How does a small protein grip a surface that mixes oily side chains with charged ones? Burying the former releases water, while burying the latter is costly without a partner. Our target is a Topo IIA-type catalytic domain-containing protein from Alphaproteobacteria. Every structure and binding effect here is computed, not measured.

Target: MSKNVVAPPPPKAPEIEPVELREALEERYLAYALSTIMHRALPDVRDGLKPVHRRLLHVMQLLRLDPNAAFKKSAKIVGDVMGGYHPHGDQSIYDALVRLAQDFSSRYPLVDGQGNFGNIDGDGAAAYRYTEARMTDVAGLLLDGLDEDTVDFRPNYDGSVQEPVVLPGAFPNLLANGATGIAVGMATSIPPHNAAELCDAALHLIKFPNAGVDKLAQFVIGPDFPTGGIVIDSRDSIVEAYRTGKGGFRVRARWTQEELGRGGWQIVITEIPYMVQKSKLIERVA

Starting 64-residue binder: MIYSKGKRVLLSFSARINEDGDLQPVIELAKDLSEKTIKRLEKIPEYIKKFVIIIFDEEKEKIR

In silico complex, binder last:
């Protein structure tokens, strides 16, 4: 895309700055940043995982941290992911581990955490030297078959080891746990869904291969947020076409109207929207 | 995602962009499956459903 750059003719030698070099470097940095953001921020539609989450689970499997294993220090897990697969800051890796363990962030947590992993009010997890983790049974379902030549592997960032391109297991992670991503100045999301309902839809499709979307939608009533809430509308967010995805569902608090004497009333908030901190929701309503 | 032996995908839970440009959840089944393969395939979502209900039984989950 460097066409139409007016070649730097020497019209005025002392006053012509090397602005073109700076602009070229800025363009390369922008292209690199966009490519990096898109690859890191968007989940694969096949397993619903971003690269950091897949690498975490792969490392936990290599460490043999199945649900029956003793918990292992989060620092060890983060260190192995950083050293072998994810050459970025340790804090972002730990933040990803924490989100997989939080039952208010994940409908079907993939990580079983021991220690302080935060709460819905926005209090953060303890530092990774104080927490321990292992996989849940759900993560096991997602990893099942990885060692049976079920998926492609690719070299890691320095070529020293191989890593899976996608996880093979049958657990419907993309739709069950949902996904969020921010790319190119937009936010995209896929809401979580009830996994048993997804399985019922799949069983119907297996028995009636020509079933249409209208019929399959009867088995999946709608999003199933770990925090509850009422979906005002339904919107799909992210698919293989990460470049063009539209994002977002509107979710409002579940509420009831309570009568007060003399014709007054008040609203009682009974559920809060997914990913909204309770304190911030109270500010908006007030 | 559900695989048979090898890398062939028989059943998938994914998403696709629709005609209006919105992303839509999709459950897809491979075509031309033998009856033997279909019977084996049915066991997987049946197992996952039972597994999820047992682990996430609301009474047991609420105790935590």
């Amino acid at each position: 895309m460097s066409k139409n750059v007016v070649a730097p003719p020497p019209p005025k030698a002392p006053e012509i700055e090397p602005v073109e070099l700076r602009e070229a470097l800025e363009e390369r940095y922008l292209a690199y940043a966009l490519s990096t953001i898109m690859h890191r921020a968007l989940p694969d539609v096949r397993d619903g995982l971003k690269p950091v989450h897949r690498r975490l689970l792969h490392v936990m499997q290599l460490l043999r941290l199945d649900p029956n294993a003793a918990f292992k220090k989060s620092a060890k897990i983060v260190g192995d992911v950083m050293g072998g697969y994810h050459p970025h800051g340790d804090q972002s890796i730990y933040d990803a581990l924490v989100r997989l363990a939080q039952d208010f962030s994940s409908r079907y947590p993939l990580v079983d955490g021991q220690g302080n992993f935060g709460n819905i009010d926005g209090d953060g997890a303890a530092a990774y030297r104080y927490t321990e983790a292992r996989m849940t049974d759900v993560a096991g379902l997602l990893l099942d078959g990885l060692d049976e030549d079920t998926v492609d592997f690719r070299p890691n960032y320095d070529g020293s080891v191989q890593e899976p391109v996608v996880l093979p297991g049958a657990f419907p992670n993309l739709l069950a746990n949902g996904a969020t991503g921010i790319a190119v100045g937009m936010a995209t999301s896929i809401p979580p869904h009830n996994a048993a309902e997804l399985c019922d839809a799949a069983l119907h499709l297996i028995k009636f291969p020509n079933a249409g979307v209208d019929k399959l939608a009867q088995f999946v009533i709608g999003p199933d947020f770990p925090t509850g809430g009422i979906v005002i509308d339904s919107r799909d967010s992210i698919v293989e076409a990460y470049r063009t995805g539209k994002g977002g569902f509107r979710v409002r608090a579940r509420w009831t109207q309570e009568e007060l004497g003399r014709g007054g009333w008040q609203i009682v908030i009974t559920e809060i929207p997914y990913m909204v901190q309770k304190s911030k929701l109270i500010e908006r309503v007030a | 995602m559900i695989y048979s032996k090898g890398k062939r995908v028989l059943l998938s839970f994914s998403a696709r962009i629709n005609e209006d440009g919105d992303l839509q959840p999709v459950i897809e089944l491979a075509k031309d499956l033998s009856e033997k393969t279909i019977k084996r395939l049915e066991k997987i979502p049946e197992y996952i459903k039972k597994f999820v209900i047992i682990i996430f039984d609301e009474e047991k989950e609420k105790i935590r």

Each variant is compared with the baseline, the best design so far. Mutations are always in the binder, and the residues they touch belong to the target.

## Variant 1

Problem: Helix residue Glu42 packs against target Ile206. Would p.Glu42Asp make a stronger or weaker candidate?

Solution: Much weaker, the prediction says, with no reliable pose. Aspartate keeps the charge but is shorter and less suited to helices, which may cost that packing.

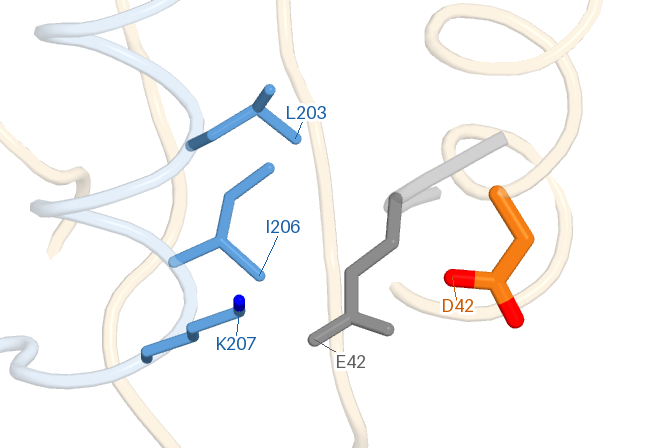
Close-up of p.Glu42Asp near Leu203 and Ile206, with the old side chain gray, the new orange and target residues blue. Only one of the repeated predictions is pictured each time, with dashes for its possible hydrogen bonds; a bond that most other predictions lack is treated as absent in the text.

## Variant 2

Problem: Leu23 grazes Gly245, Ile38 grazes Ile206, and Lys49 salt-bridges to Asp200. Is binding preserved, improved or reduced by p.Leu23Phe, p.Ile38Tyr and p.Lys49Leu?

Solution: Predicted binding falls sharply, and placement becomes uncertain. Leucine cannot pair with Asp200, though either new ring might also interfere.

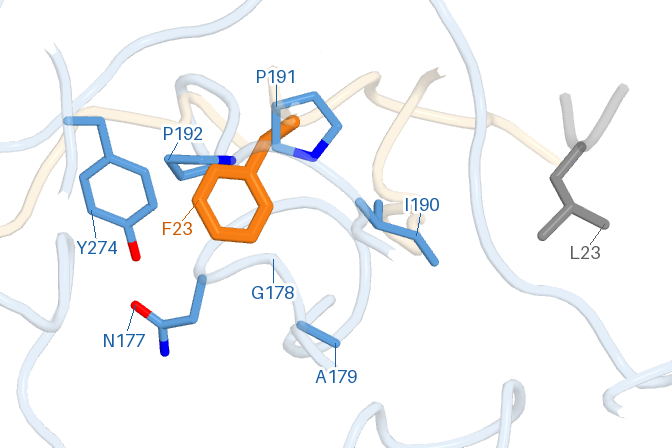
The p.Leu23Phe site with target Ile190, Pro191 and Pro192.

## Variant 3

Problem: On the strands, Phe13 contacts Pro172, Leu175, Leu198 and Ala202, and Leu23 brushes Gly245; helical Leu41 meets Ile206. Could p.Phe13Val, p.Leu23Gln and p.Leu41Lys tighten the hold?

Solution: No, the modelled hold is far looser, without a dependable pose. Shrinking one oily side chain and making two polar probably weakens hydrophobic packing.

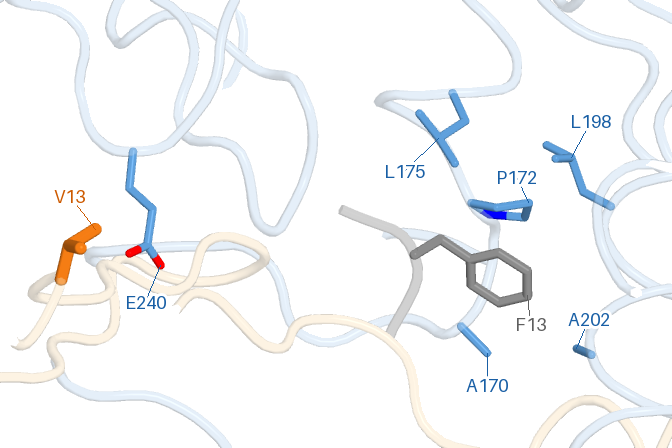
The p.Phe13Val site with target Pro172, Leu175 and Leu198.

## Variant 4

Problem: Loop residue Tyr3 touches Val151 and Pro168, Phe13 occupies its oily patch, and Leu23 skims Gly245. Do p.Tyr3Phe, p.Phe13Leu and p.Leu23Tyr make a stronger or weaker candidate?

Solution: Weaker, by prediction. The pose shifts: Phe3 moves to Ala170, Leu13 misses Leu175, and Tyr23 reaches Val45, Thr188 and Ile190. The new contacts apparently fail to repay those lost.

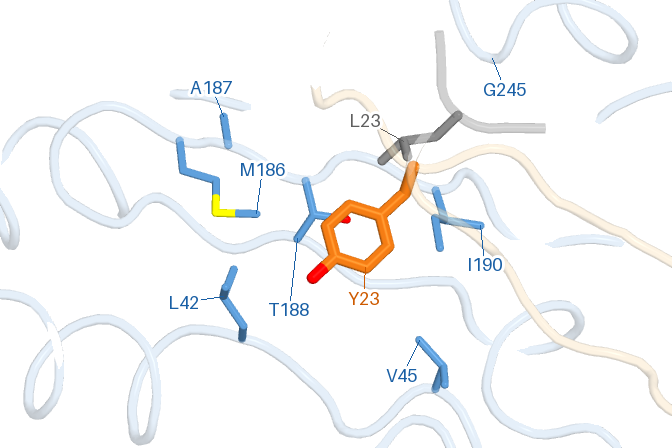
The p.Leu23Tyr site with target Val45, Thr188 and Ile190.

## Variant 5

Problem: Glu61, late in the helix, has no lasting target contact. Does p.Glu61Tyr preserve, improve or reduce binding?

Solution: Predicted binding improves, and this becomes the baseline. Tyr61 makes no lasting contact either, so contacts do not explain the gain. In the new baseline, Leu23 rests on Thr188 and Ile190.

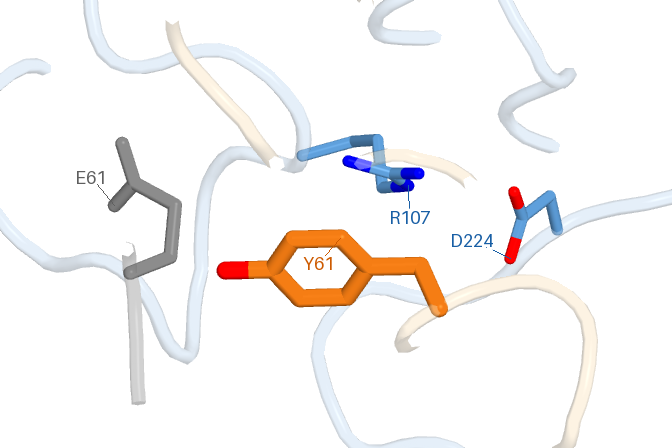
The p.Glu61Tyr site with target Arg107 and Asp224.

## Variant 6

Problem: Asp22 brushes Gly245 and Lys246, Phe56 rests on Tyr108, Pro109 and Val138, and Lys60 has no steady partner. Could p.Asp22Tyr, p.Phe56Glu and p.Lys60Tyr tighten the hold?

Solution: No, a far looser hold is predicted, with no trustworthy pose. One suspect is Glu56, which brings charge to a largely nonpolar patch.

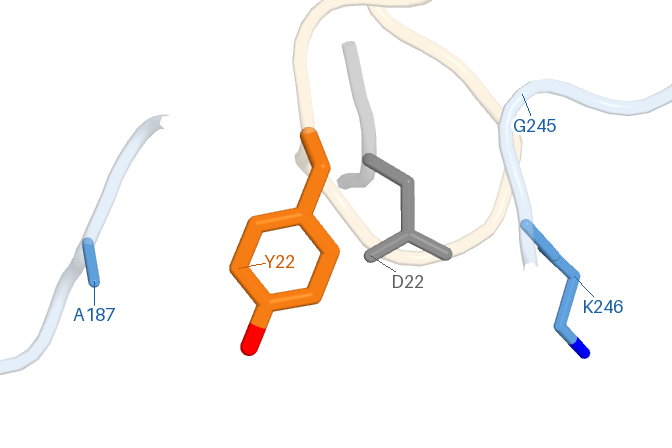
The p.Asp22Tyr site with target Gly245 and Lys246.

## Variant 7

Problem: Asp22 skims Gly245 and Lys246, Leu23 contacts Thr188 and Ile190, and Lys60 lacks a partner. Do p.Asp22Tyr, p.Leu23Ile and p.Lys60Tyr make a stronger or weaker candidate?

Solution: Neither; it is computed to be about equivalent, and the baseline stays. Tyr22 packs on Met186, Gly245 and Lys246, Ile23 keeps leucine's partners, and Tyr60 finds none. Both tyrosines seem tolerable, further implicating Glu56 in variant 6.

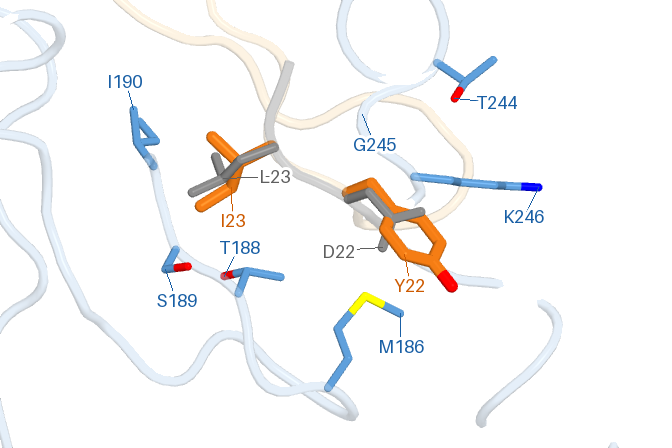
The p.Leu23Ile and p.Asp22Tyr sites with target Met186, Thr188 and Lys246.

## Variant 8

Problem: Leu23 contacts Thr188 and Ile190, Glu58 salt-bridges to Arg107 and hydrogen-bonds to Tyr108 and Asn194, and terminal Arg64 grazes Gly229 and Ile230. Is binding preserved, improved or reduced by p.Leu23Phe, p.Glu58Lys and p.Arg64Thr?

Solution: Greatly reduced in the model, with no convincing pose. Lys58 may repel Arg107, although Phe23 is also suspect.

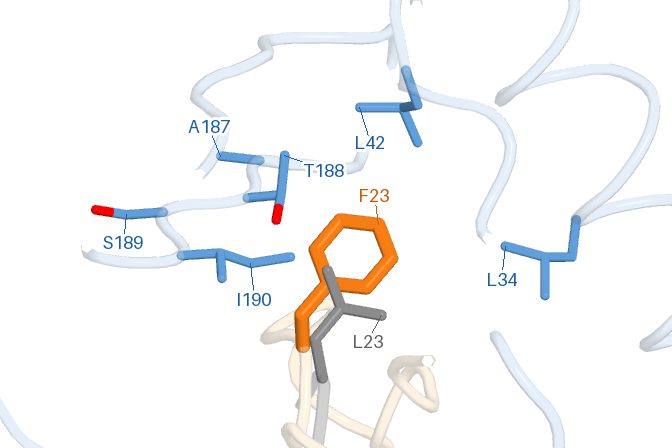
The p.Leu23Phe site with target Ala187, Thr188 and Ile190.

## Variant 9

Problem: Leu23 sits on Thr188 and Ile190, Tyr47 grazes Leu141, and Lys49 pairs with Asp200. Could p.Leu23Phe, p.Tyr47Phe and p.Lys49Glu tighten the hold?

Solution: No, the predicted hold loosens greatly and the pose is uncertain. Glu49 would face a like charge. However, both variants that replace Lys49 also carry Phe23, so the causes remain entangled.

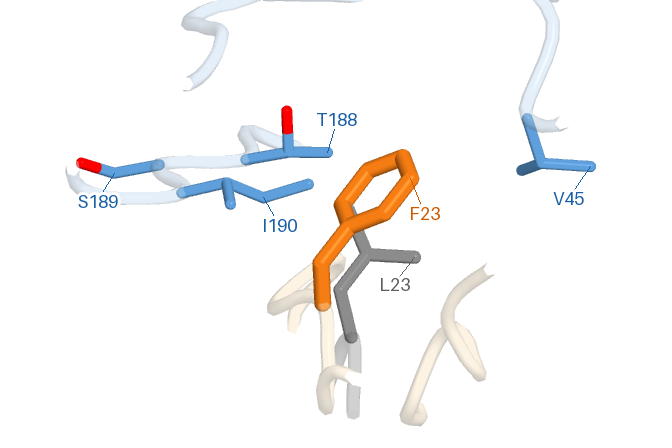
The p.Leu23Phe site with target Val45, Thr188 and Ile190.

## Variant 10

Problem: Along the helix, Phe51 contacts Asp137 and Leu141, Phe56 covers Tyr108, Pro109 and Val138, and Lys62 has no regular partner. Do p.Phe51Gln, p.Phe56Ile and p.Lys62Arg make a stronger or weaker candidate?

Solution: Far weaker, as computed, with no reliable placement. Removing both rings plausibly strips away too much packing surface.

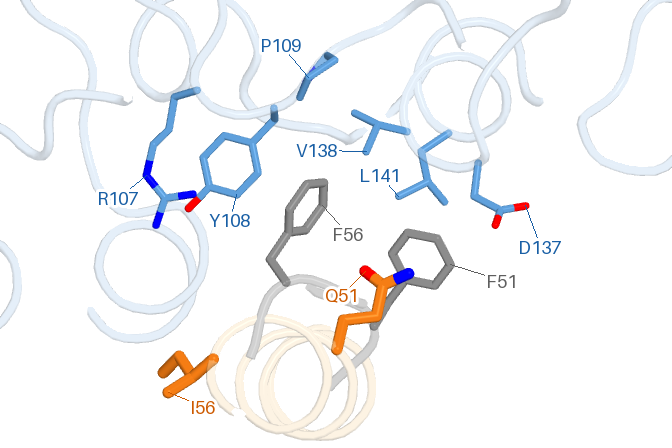
The p.Phe56Ile and p.Phe51Gln sites with target Tyr108, Val138 and Leu141.

## Variant 11

Problem: Phe13 and Phe56 cover their nonpolar patches, while Glu28 brushes Leu205. Do p.Phe13Gln, p.Glu28Gln and p.Phe56Leu preserve, improve or reduce binding?

Solution: Predicted binding drops steeply, and no pose is convincing. Glutamine is probably too polar for the patch around Leu198, and leucine may cover less than Phe56 does.

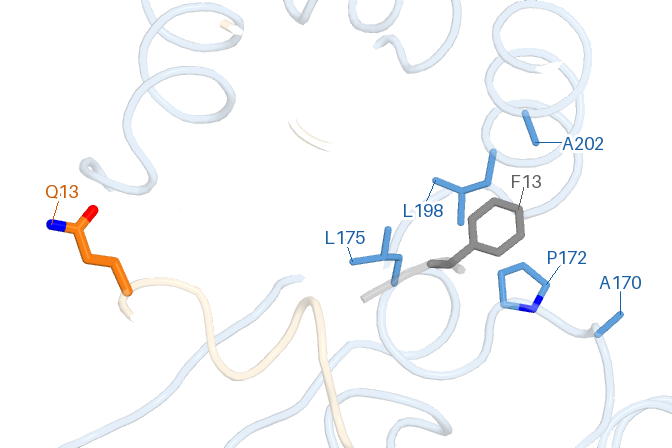
The p.Phe13Gln site with target Pro172, Leu175 and Leu198.

## Variant 12

Problem: Met1 touches Arg46 and shares a backbone hydrogen bond with Gly169. In the helix, Pro45 meets Cys199 and Leu203, and Ile48 meets Ala170, Phe171 and Cys199. Could p.Met1Asp, p.Pro45Met and p.Ile48Tyr tighten the hold?

Solution: No, it is predicted to be much looser. Met45 adds Ala202, and Tyr48 trades Cys199 for Leu141 and a hydrogen bond to Ala170's backbone. Asp1 loses the Gly169 bond, and binder Lys7 loses its Asp149 salt bridge. The bulky ring may unsettle the fit.

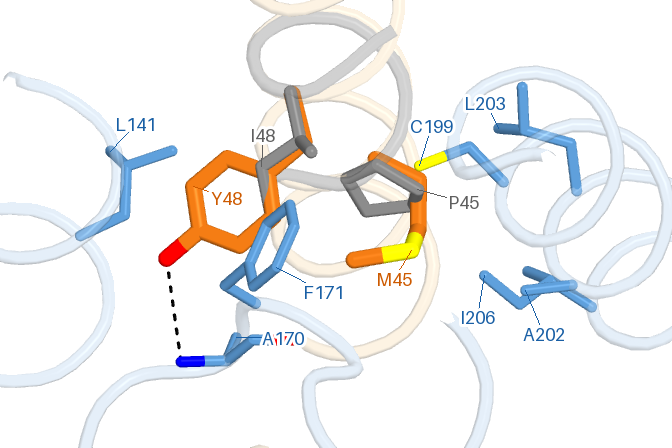
The p.Ile48Tyr and p.Pro45Met sites with target Phe171, Cys199 and Leu203.

## Variant 13

Problem: Asp22 grazes Gly245 and Lys246, Leu23 contacts Thr188 and Ile190, and Pro45 touches Cys199 and Leu203. Do p.Asp22Tyr, p.Leu23Ile and p.Pro45Leu make a stronger or weaker candidate?

Solution: Stronger, the model suggests, and all three enter the baseline. Tyr22 packs on Gly245 and Lys246, Ile23 adds Ile182, and Leu45 adds Ala202. Leucine may suit both the helix and this oily surface better than proline. Variant 7 also differs at position 60, so Leu45 cannot take sole credit.

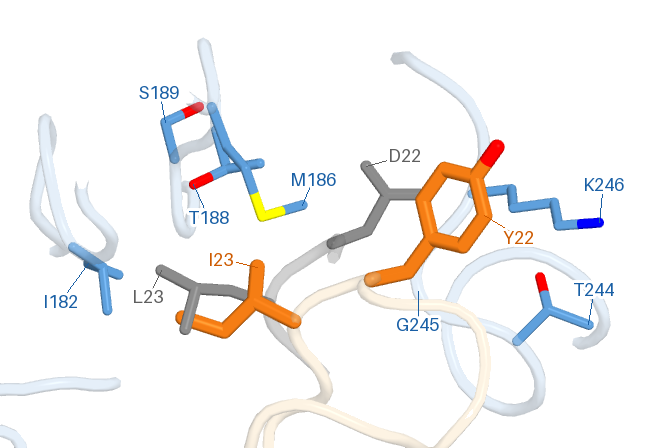
The p.Leu23Ile and p.Asp22Tyr sites with target Ile182, Thr188 and Lys246.

## Variant 14

Problem: Loop residue Lys5 has no steady partner, Ser14 brushes Val45, Leu174 and Leu175, and Ile48 contacts Ala170, Phe171 and Cys199. Is binding preserved, improved or reduced by p.Lys5Tyr, p.Ser14Tyr and p.Ile48Trp?

Solution: Heavily reduced, by prediction. Tyr5 stays unpartnered, Tyr14 packs on Val45, and Trp48 gains Leu141 and Pro172 but loses Cys199. Further along the helix, contacts with target Ala196 and Arg107 vanish, suggesting that a large ring at 48 displaces it.

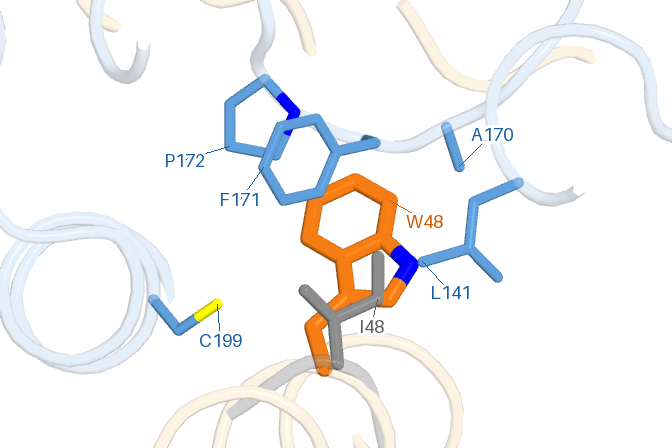
The p.Ile48Trp site with target Leu141, Phe171 and Cys199.

## Variant 15

Problem: Tyr22 lies against Gly245 and Lys246. Could p.Tyr22Thr tighten the hold?

Solution: No, the predicted hold stays similar, and the baseline keeps tyrosine. Thr22 retains only Lys246, so the ring seems dispensable.

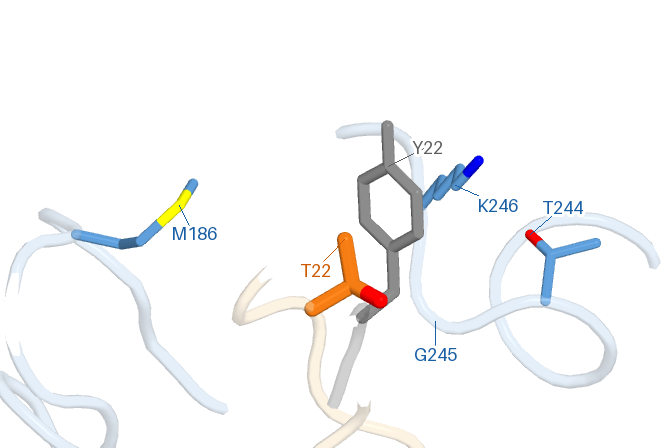
The p.Tyr22Thr site with target Gly245 and Lys246.

## What the target asks for

The best design is variant 13, carrying p.Asp22Tyr, p.Leu23Ile, p.Pro45Leu and p.Glu61Tyr. It is predicted to bind better than the start, with a confidently modelled interface.

Final binder: MIYSKGKRVLLSFSARINEDGYIQPVIELAKDLSEKTIKRLEKILEYIKKFVIIIFDEEKYKIR

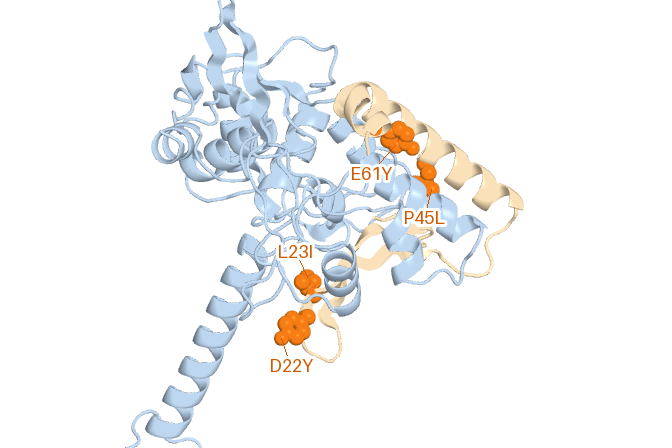
The final complex, with the target pale blue, the binder pale orange and the changed side chains as orange spheres.

The predictions favor a broad hydrophobic face edged with complementary charges. On the binder, keep phenylalanines at 13, 51 and 56, and medium-sized aliphatic side chains at 23, 41, 45 and 48. Keep Glu42 long enough to reach target Ile206. Retain Lys7 opposite target Asp149 and Asp152, Lys49 opposite Asp200, and an acid opposite Arg107, supplied in the final model by Asp57. Position 22 accepts tyrosine or threonine, and Tyr61 helps for unclear reasons.

Avoid aspartate at 42 and, more tentatively because these mutations come in groups, rings at 23 or 48, polar replacements on the oily face, and reversed salt-bridge charges.